# Fitting an antibody to a haptophyte dehydratase

The site considered here, on 4a-hydroxytetrahydrobiopterin dehydratase from Haptophyta, mixes greasy side chains with charged ones across helices and loops. A binder must cover the nonpolar surface without crowding it or leaving polar groups buried and unpaired.

The target sequence is: MPALPRWQLSEDNKLIRTRFVARDWAAAMRFFNGVSAIAEAEGHHPDLHLTNFREVSVELSTHAIGGLSLPDLVLAAKIDAIDVPLSAKWLKSPEGQPYASTPKTACPAAAD

The starting antibody Fv is: VH: QVQLQQSGPGLVKPSGTLSLTCAVSGASITSGLYWSWVRQSPGRGLEWIGGILLFRITHYSPSLKSRVTMSVDQPKNQFSLHLTSVTAADTAVYYCARSLLSDDYWGQGTLVTVSS VL: DIQLTQSPSSLSVSVGDRVTITCRASQAIDKYFAWYQQKPGKAPKLLLYAISNLQSGVPSRFSGSGSGTDFTLTISSLQPEDFATYYCQHHFFTVFFGGGTKVEIK

The predicted pose of the binder on its target:
């Protein structure tokens, strides 16, 4: 999505998700700790998934309404600001392109 | 610099459909997180009609939900409002906007009168 | 649905006065709360977003505070250009505005 290039809208329009392959386990865990701090400060918590020790997925939605709300977009933008070392091989793959080419400029929601 | 230009008829017959278009210049419509319509009738304050989140997801005011649709025309860089079955209560100044968090871009306003 | 109740509905004040406008939500809400100023014949203008963040180009005499159900806009020393109607707003997935507060010259 142009406004949130790393995030994809689900087919039913009820959530957004991002996925990446971290450099290693430690990078993935530091990323989750960064997400945890943002989630606690915002009072809004994403679903976090770690598989194959460094494959990270994050899903954002607002359960109470069965869809997306403003807090989901704010968290997505703040999560995008977390600096995470990524797998160099994955960044060269088609799946890594949104992360390889994403500008560093935050969207208005992240500027909070 | 982002600018919003409204167009559409200022007079609509009762039971007809109010249709307005907001043309966006200075940025692609896909670069905004949220595009909305707000109205203000004489003697009433601001009333949100609905909005388009992430260029796809529409949310509508609960009081208007059964009569309102909004759409994006991405090639024309425009978004539109349609309100059906209008009555005199729908007479208002209508604004389009890009207004999420620090975003503060508004159209010029269009007075729409519902009259026989 | 969330109702936002502004108080007062109108004020008659003089230049230099401290102005306080309140907005009460019908239930506790998050920080995605804003204040708008509107002059006759003009679109609304954003003053504050996320409770207390001052919009670029807005004078520092405007400030916002609050949490839960009670929110306040303060103008520390009213200027001639501040005579306008002020609206509070909350955005979650739907948007609600307060009824407005008209600030008039005494």
């Amino acid at each position: 999505m142009p406004a949130l290039p790393r995030w994809q809208l689900s087919e039913d329009n009820k959530l957004i998700r991002t996925r990446f392959v971290a450099r290693d386990w430690a990078a993935a865990m530091r990323f989750f700790n960064g997400v945890s701090a943002i989630a606690e400060a915002e009072g809004h918590h994403p679903d976090l998934h770690l598989t194959n020790f460094r494959e990270v997925s994050v899903e954002l939605s607002t359960h109470a309404i069965g869809g997306l709300s403003l807090p989901d977009l704010v968290l997505a933008a703040k999560i995008d600001a977390i600096d995470v070392p990524l797998s160099a091989k994955w960044l060269k793959s088609p799946e890594g392109q949104p992360y390889a080419s994403t500008p560093k400029t935050a969207c208005p929601a992240a500027a909070d | 610099q982002v600018q919003l230009q409204q167009s559409g008829p200022g007079l609509v017959k009762p039971s007809g459909t109010l249709s307005l278009t907001c043309a966006v210049s200075g940025a692609s419509i896909t670069s905004g997180l949220y595009w909305s319509w707000v109205r203000q009738s004489p003697g009433r304050g601001l009333e949100w009609i609905g909005g388009i989140l992430l260029f796809r997801i529409t949310h509508y005011s609960p009081s208007l939900k059964s009569r309102v649709t909004m759409s994006v025309d991405q090639p024309k860089n425009q978004f539109s409002l349609h309100l059906t079955s209008v009555t005199a209560a729908d007479t208002a100044v209508y604004y389009c906007a890009r207004s999420l968090l620090s975003d503060d871009y508004w159209g010029q306003g269009t007075l729409v009168t519902v009259s026989s | 649905d969330i109702q936002l109740t502004q108080s007062p509905s109108s004020l008659s004040v003089s230049v230099g006065d401290r102005v306080t406008i309140t907005c009460r939500a019908s239930q506790a809400i998050d920080k995605y709360f804003a204040w708008y100023q509107q002059k006759p014949g003009k679109a609304p203008k954003l003053l504050l977003y996320a409770i207390s963040n001052l919009q670029s180009g807005v004078p520092s005499r405007f400030s916002g505070s609050g949490s839960g159900t009670d929110f306040t806009l303060t103008i520390s020393s009213l200027q001639p250009e501040d005579f306008a109607t002020y609206y509070c707003q909350h955005h979650f997935f739907t948007v609600f505005f307060g009824g407005g507060t008209k600030v008039e010259i005494k």

All structures and binding outcomes here come from computational prediction, not measurement. Residues are numbered sequentially along each chain, and binder residues are marked VH or VL. Each mutant is made from the best design so far and compared with it.

## CDR-H2 and the VL loops

In our computational screen, the combination of VL A50V, H91R and F92Y is predicted to weaken binding. VL F92 lies against target T62, S69 and P71 and forms a backbone hydrogen bond with L70, whereas tyrosine keeps only P71. The arginine still meets target L70, and the valine finds no steady partner. The lost hydrogen bond may matter, but no single mutation can be blamed. The starting design stays.

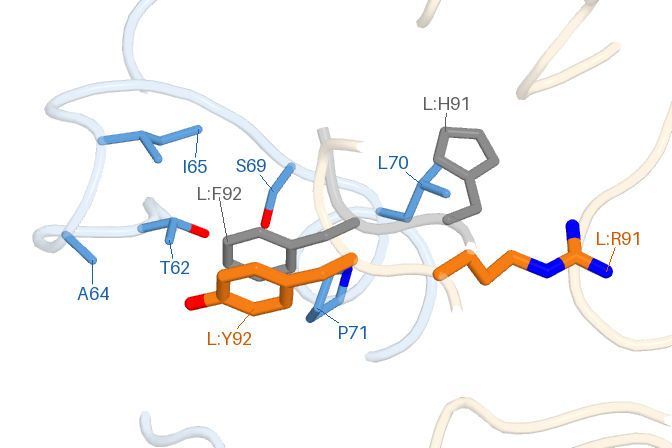
VL F92Y and H91R near target T62, S69, L70 and P71, with old side chains in gray, new ones in orange and target residues in blue. Only one of the repeated predictions is pictured each time, with dashes for its possible hydrogen bonds; the discussion ignores those that don't recur across predictions.

Here is the call for VH L54F: predicted binding is up. Leucine at this CDR-H2 position touches target M1 and L73. Phenylalanine gives up M1, keeps L73 and reaches L4, W7, L9 and I16. Its broad, flat ring probably covers this hydrophobic cluster more fully, and the mutation is carried forward.

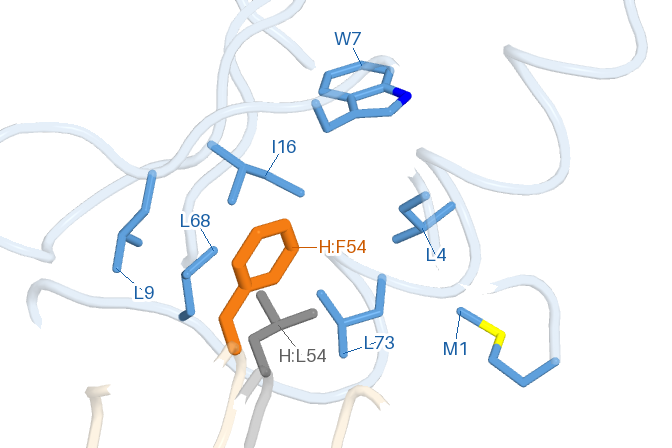
VH L54F among target L4, W7, L9, I16 and L73.

With VH L53Q, modelled binding deteriorates sharply. The leucine rests against target L68 and L73, which glutamine only grazes, and neighbouring VH F54 loses target W7. An amide is costly to remove from water and these leucines offer it no side-chain hydrogen bond, a likely reason for the loss. Leucine stays.

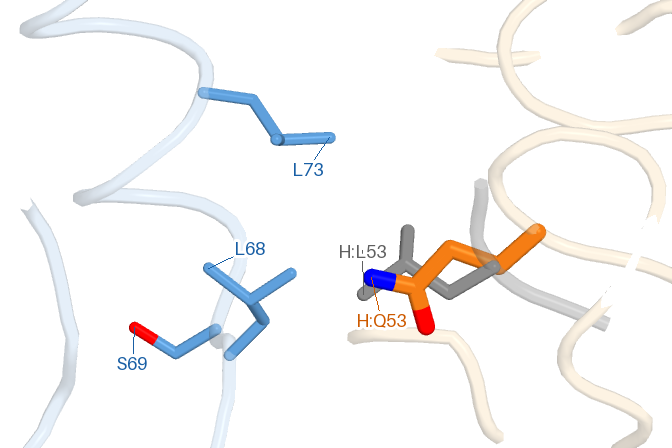
VH L53Q beside target L68, S69 and L73.

VL K31R is predicted to leave binding about unchanged. Both lysine and arginine at this CDR-L1 position form a salt bridge with target E42, and both lie near the like charge of target K78. Either cation seems to serve, and lysine is retained.

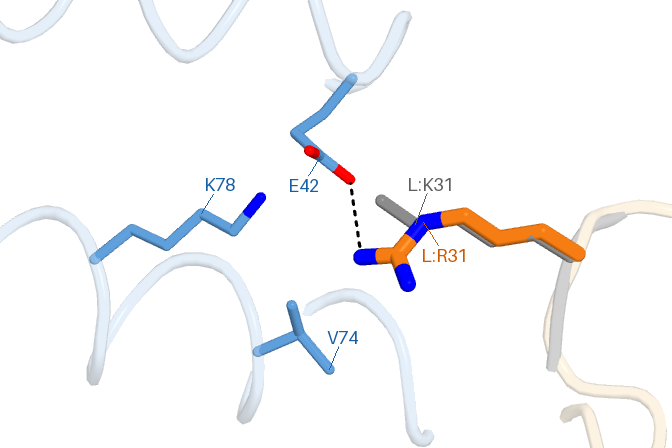
VL K31R with target E42, V74 and K78.

The call for VH I57F is a steep fall in predicted binding. Isoleucine contacts target L9, N13 and L68, but phenylalanine keeps only N13. The rigid ring apparently cannot settle against the two leucines, so a larger hydrophobic side chain ends up with fewer nonpolar partners. The mutant is set aside.

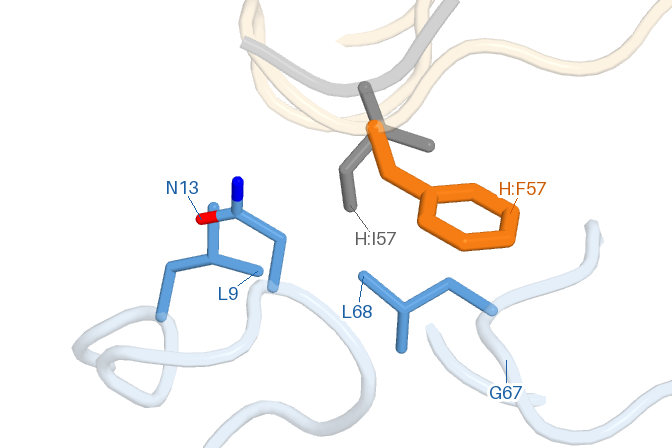
VH I57F near target L9, N13 and L68.

## CDR-H1 and the surrounding loops

With VH L33V, VH R56V and VL F93S together, computed binding improves. All three side chains shrink. VH V33 keeps target M1, L4 and L73 but releases A3. VH V56 gives up the arginine's hydrogen bonds to target N13 and the S10 backbone, and VL S93 keeps target I65 but not S69.

The gains lie elsewhere: VH Y34 and L53 now meet target L70, and VH H59 hydrogen-bonds to the target L68 backbone. Smaller side chains may let the loops settle differently, although the credit cannot be divided. All three mutations are carried forward.

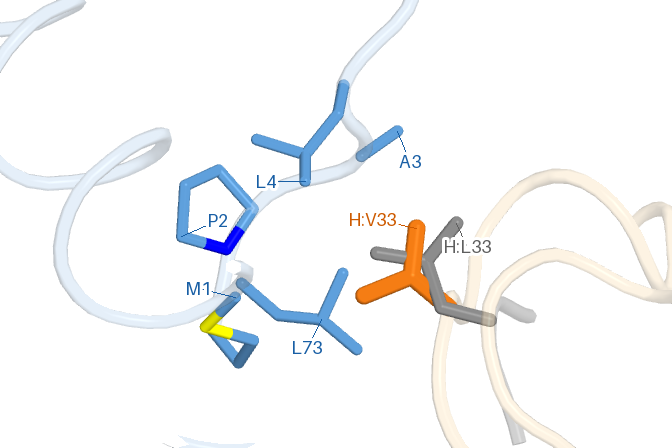
VH L33V beside target M1, A3, L4 and L73.

The screen predicts much weaker binding for VH V33I, Y34F and F54P combined. Before mutation, VH V33 meets target M1, L4 and L73, VH Y34 meets L70, and VH F54 covers L4, W7, Q8, L9 and I16. The mutant has no reliable bound structure, so its contacts are unknown. Proline removes the aromatic ring and constrains the backbone, making it a plausible but unproven cause. None of the three is kept.

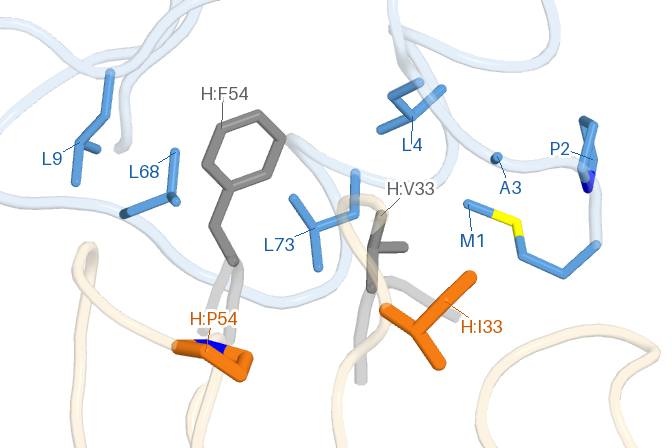
VH F54P and V33I, laid onto the earlier design's pose, near target M1, L4, L9 and L73.

For VH Y34V with VL Y32L and H91W, predicted binding is far down. VH V34 loses target L70, and VL L32 keeps V74 but loses P71 and the tyrosine's hydrogen bond to E42. VL W91 holds target L70 and adds V74, while VH L100 loses L70. The added bulk does not seem to make up for removing both tyrosines, and the mutant is discarded.

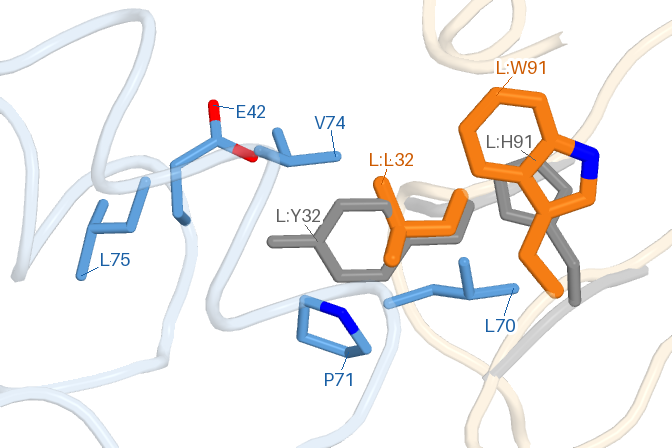
VL Y32L and H91W near target E42, L70, P71 and V74.

With VH F54I alone, modelled binding deteriorates severely. The ring that spans target L4, W7, Q8, L9 and I16 is gone, and no dependable complex emerges. Since leucine does give a bound structure, isoleucine's branch next to the backbone may add a problem of shape to its shorter reach. Phenylalanine stays.

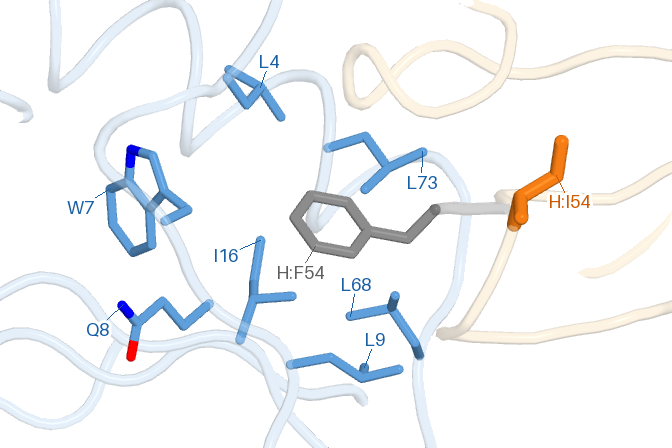
VH F54I, laid onto the earlier design's pose, near target L4, W7, Q8, L9 and I16.

## The CDR3 loops and their neighbours

VH F54L, VH L100G and VL S93V together are predicted to weaken binding. VH L54 falls back to target M1 and L73, the partners it has in the starting design. VH G100 gives up the leucine's hold on target M1, L70, L73 and V74, merely brushing L70, while VL V93 still meets I65. Two hydrophobic patches lose cover at once, and either could contribute. The mutant is not kept.

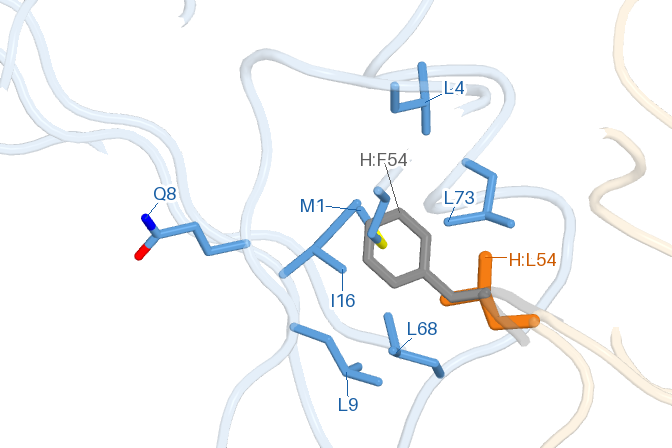
VH F54L near target M1, L4, L9, I16 and L73.

The call for VH L100G by itself is that predicted binding is down. Glycine has no side chain to fill the space among target M1, L70, L73 and V74, and it may also loosen CDR-H3. New backbone hydrogen bonds from VH S31 and V33 to target A3 and M1, respectively, apparently fail to compensate. Leucine is retained.

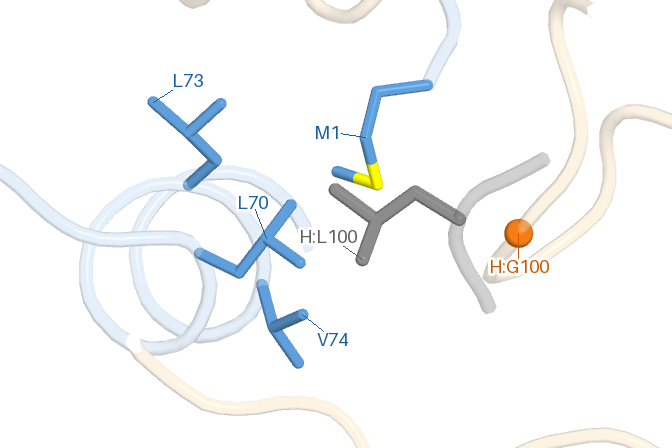
VH L100G with target M1, L70, L73 and V74.

With VH L101E, computed binding improves over the best design so far. Leucine and glutamate both touch target M1 and V74, so the contacts do not explain the gain. Attraction to nearby target K78 is conceivable, but this model shows no salt bridge. The glutamate is carried forward.

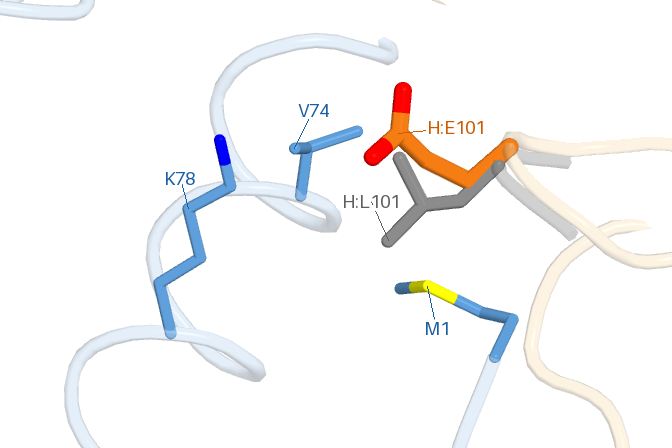
VH L101E near target M1, V74 and K78.

VL F92H is predicted to leave binding much as it is. Histidine loses target T62 but preserves the P71 contact and the backbone hydrogen bond to L70, a bond missing from the earlier tyrosine-containing mutant. The backbone's placement may count for more here than the ring's hydrophobicity. Phenylalanine stays.

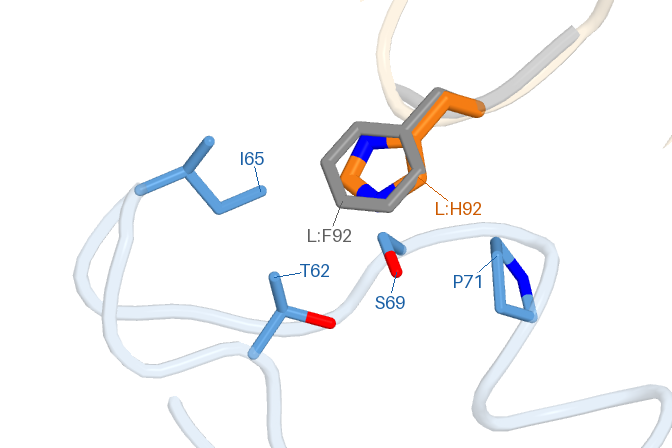
VL F92H near target T62, I65, S69 and P71.

## Along the target helix at L70 to V74

For VH L53N with VL K31L and Y32R, the call is a large drop in predicted binding. VH L53 spans target L68, S69, L70 and L73, but asparagine keeps only L73. VL L31 cannot form the salt bridge to target E42, and VL R32 loses both V74 and the hydrogen bond to E42. The asparagine echoes the earlier glutamine, though the lost polar bonds could matter as much. The mutant is dropped.

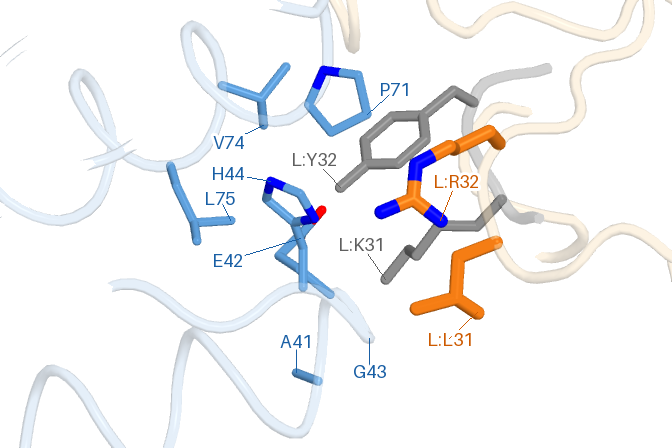
VL Y32R and K31L near target E42, P71 and V74.

With VH I57Q, VH L100W and VL H91I, modelled binding deteriorates greatly. The original residues contact target L9 and N13, the patch around L73, and L70, respectively, but the mutant cannot be placed on the target with confidence. Tryptophan may overfill the space that leucine occupies, although the other mutations are not tested separately. None is kept.

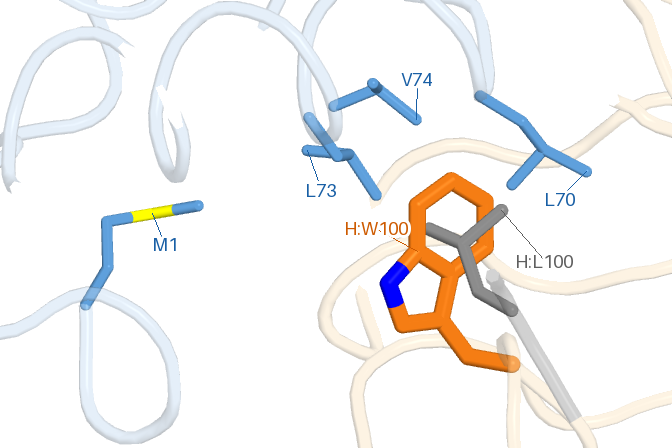
VH L100W with target M1, L70, L73 and V74.

The screen predicts that VH L53F, F54W and R98T together weaken binding substantially. VH F53 loses target L68, while VH W54 retains most of the hydrophobic cluster, trading Q8 for L73. VH T98 touches target M1 but lacks the arginine's hydrogen bond to its backbone, and VH L100, E101 and S102 also lose M1. Crowding in CDR-H2 or a looser grip on the target's N-terminus could be responsible. The mutant is set aside.

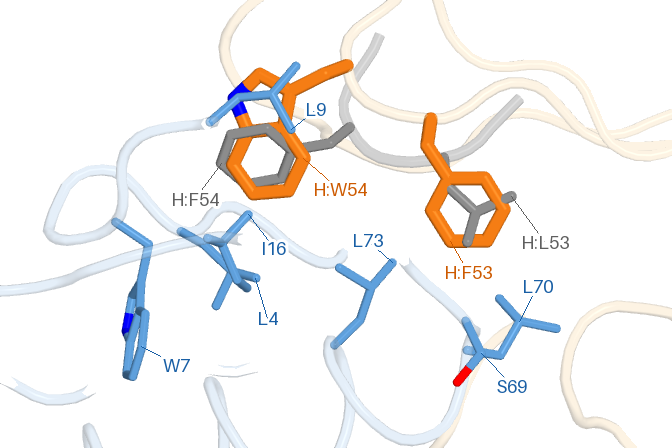
VH F54W and L53F near target L4, W7, L9, I16, L70 and L73.

The call for VH Y34M is that predicted binding falls steeply. Methionine still touches target L70, and VH E101 even gains a salt bridge with K78. However, VH V33 loses target L4 and L73, and VH R98 loses its hydrogen bond to M1. The tyrosine may brace neighbouring loops in a way that a flexible chain cannot, and it is retained.

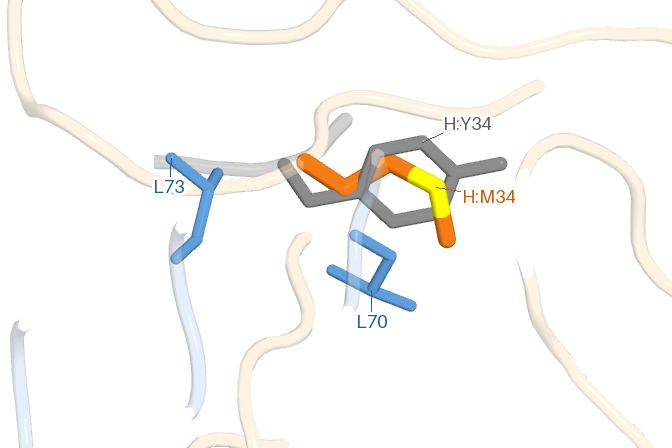
VH Y34M beside target L70 and L73.

## The whole interface

The best design overall carries VH L33V, L54F, R56V and L101E together with VL F93S. It is predicted to bind far better than the starting design, and its interface is modelled with confidence.

Its sequence is: VH: QVQLQQSGPGLVKPSGTLSLTCAVSGASITSGVYWSWVRQSPGRGLEWIGGILFFVITHYSPSLKSRVTMSVDQPKNQFSLHLTSVTAADTAVYYCARSLESDDYWGQGTLVTVSS VL: DIQLTQSPSSLSVSVGDRVTITCRASQAIDKYFAWYQQKPGKAPKLLLYAISNLQSGVPSRFSGSGSGTDFTLTISSLQPEDFATYYCQHHFSTVFFGGGTKVEIK

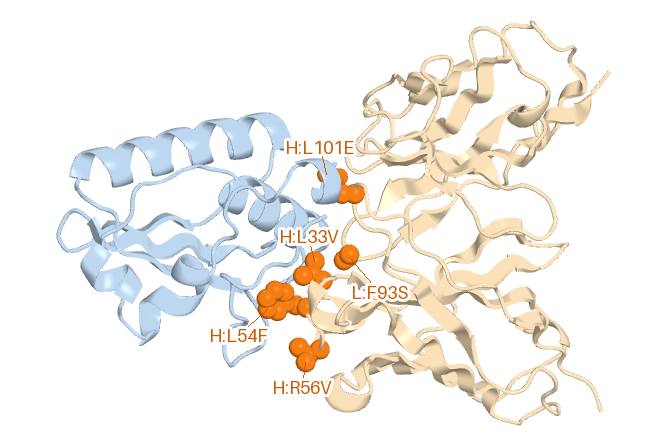
The final complex, with the target in pale blue, the binder in pale orange and side chains that differ from the start as orange spheres.

The predictions favor well-fitted cover of two hydrophobic patches on the target. The cluster of L4, W7, L9 and I16 is best served by phenylalanine at VH 54, flanked by isoleucine at VH 57. The surface around L70 and L73 suits leucine at VH 53 and VH 100, with tyrosine at VH 34.

Around these patches, the favored design pairs target E42 with a cation at VL 31 and tyrosine at VL 32. It also forms hydrogen bonds to the target backbone at M1, L68 and L70, through CDR-H3, VH H59 and VL F92. Glutamate is preferred to leucine at VH 101, while the smaller residues at VH 33, VH 56 and VL 93 are supported only as a set.

The predictions argue against an amide at VH 53, an aliphatic side chain at VH 54, phenylalanine at VH 57, methionine at VH 34 and glycine at VH 100. At these positions, they favor a side chain whose shape matches the target, and hydrophobicity alone is not enough.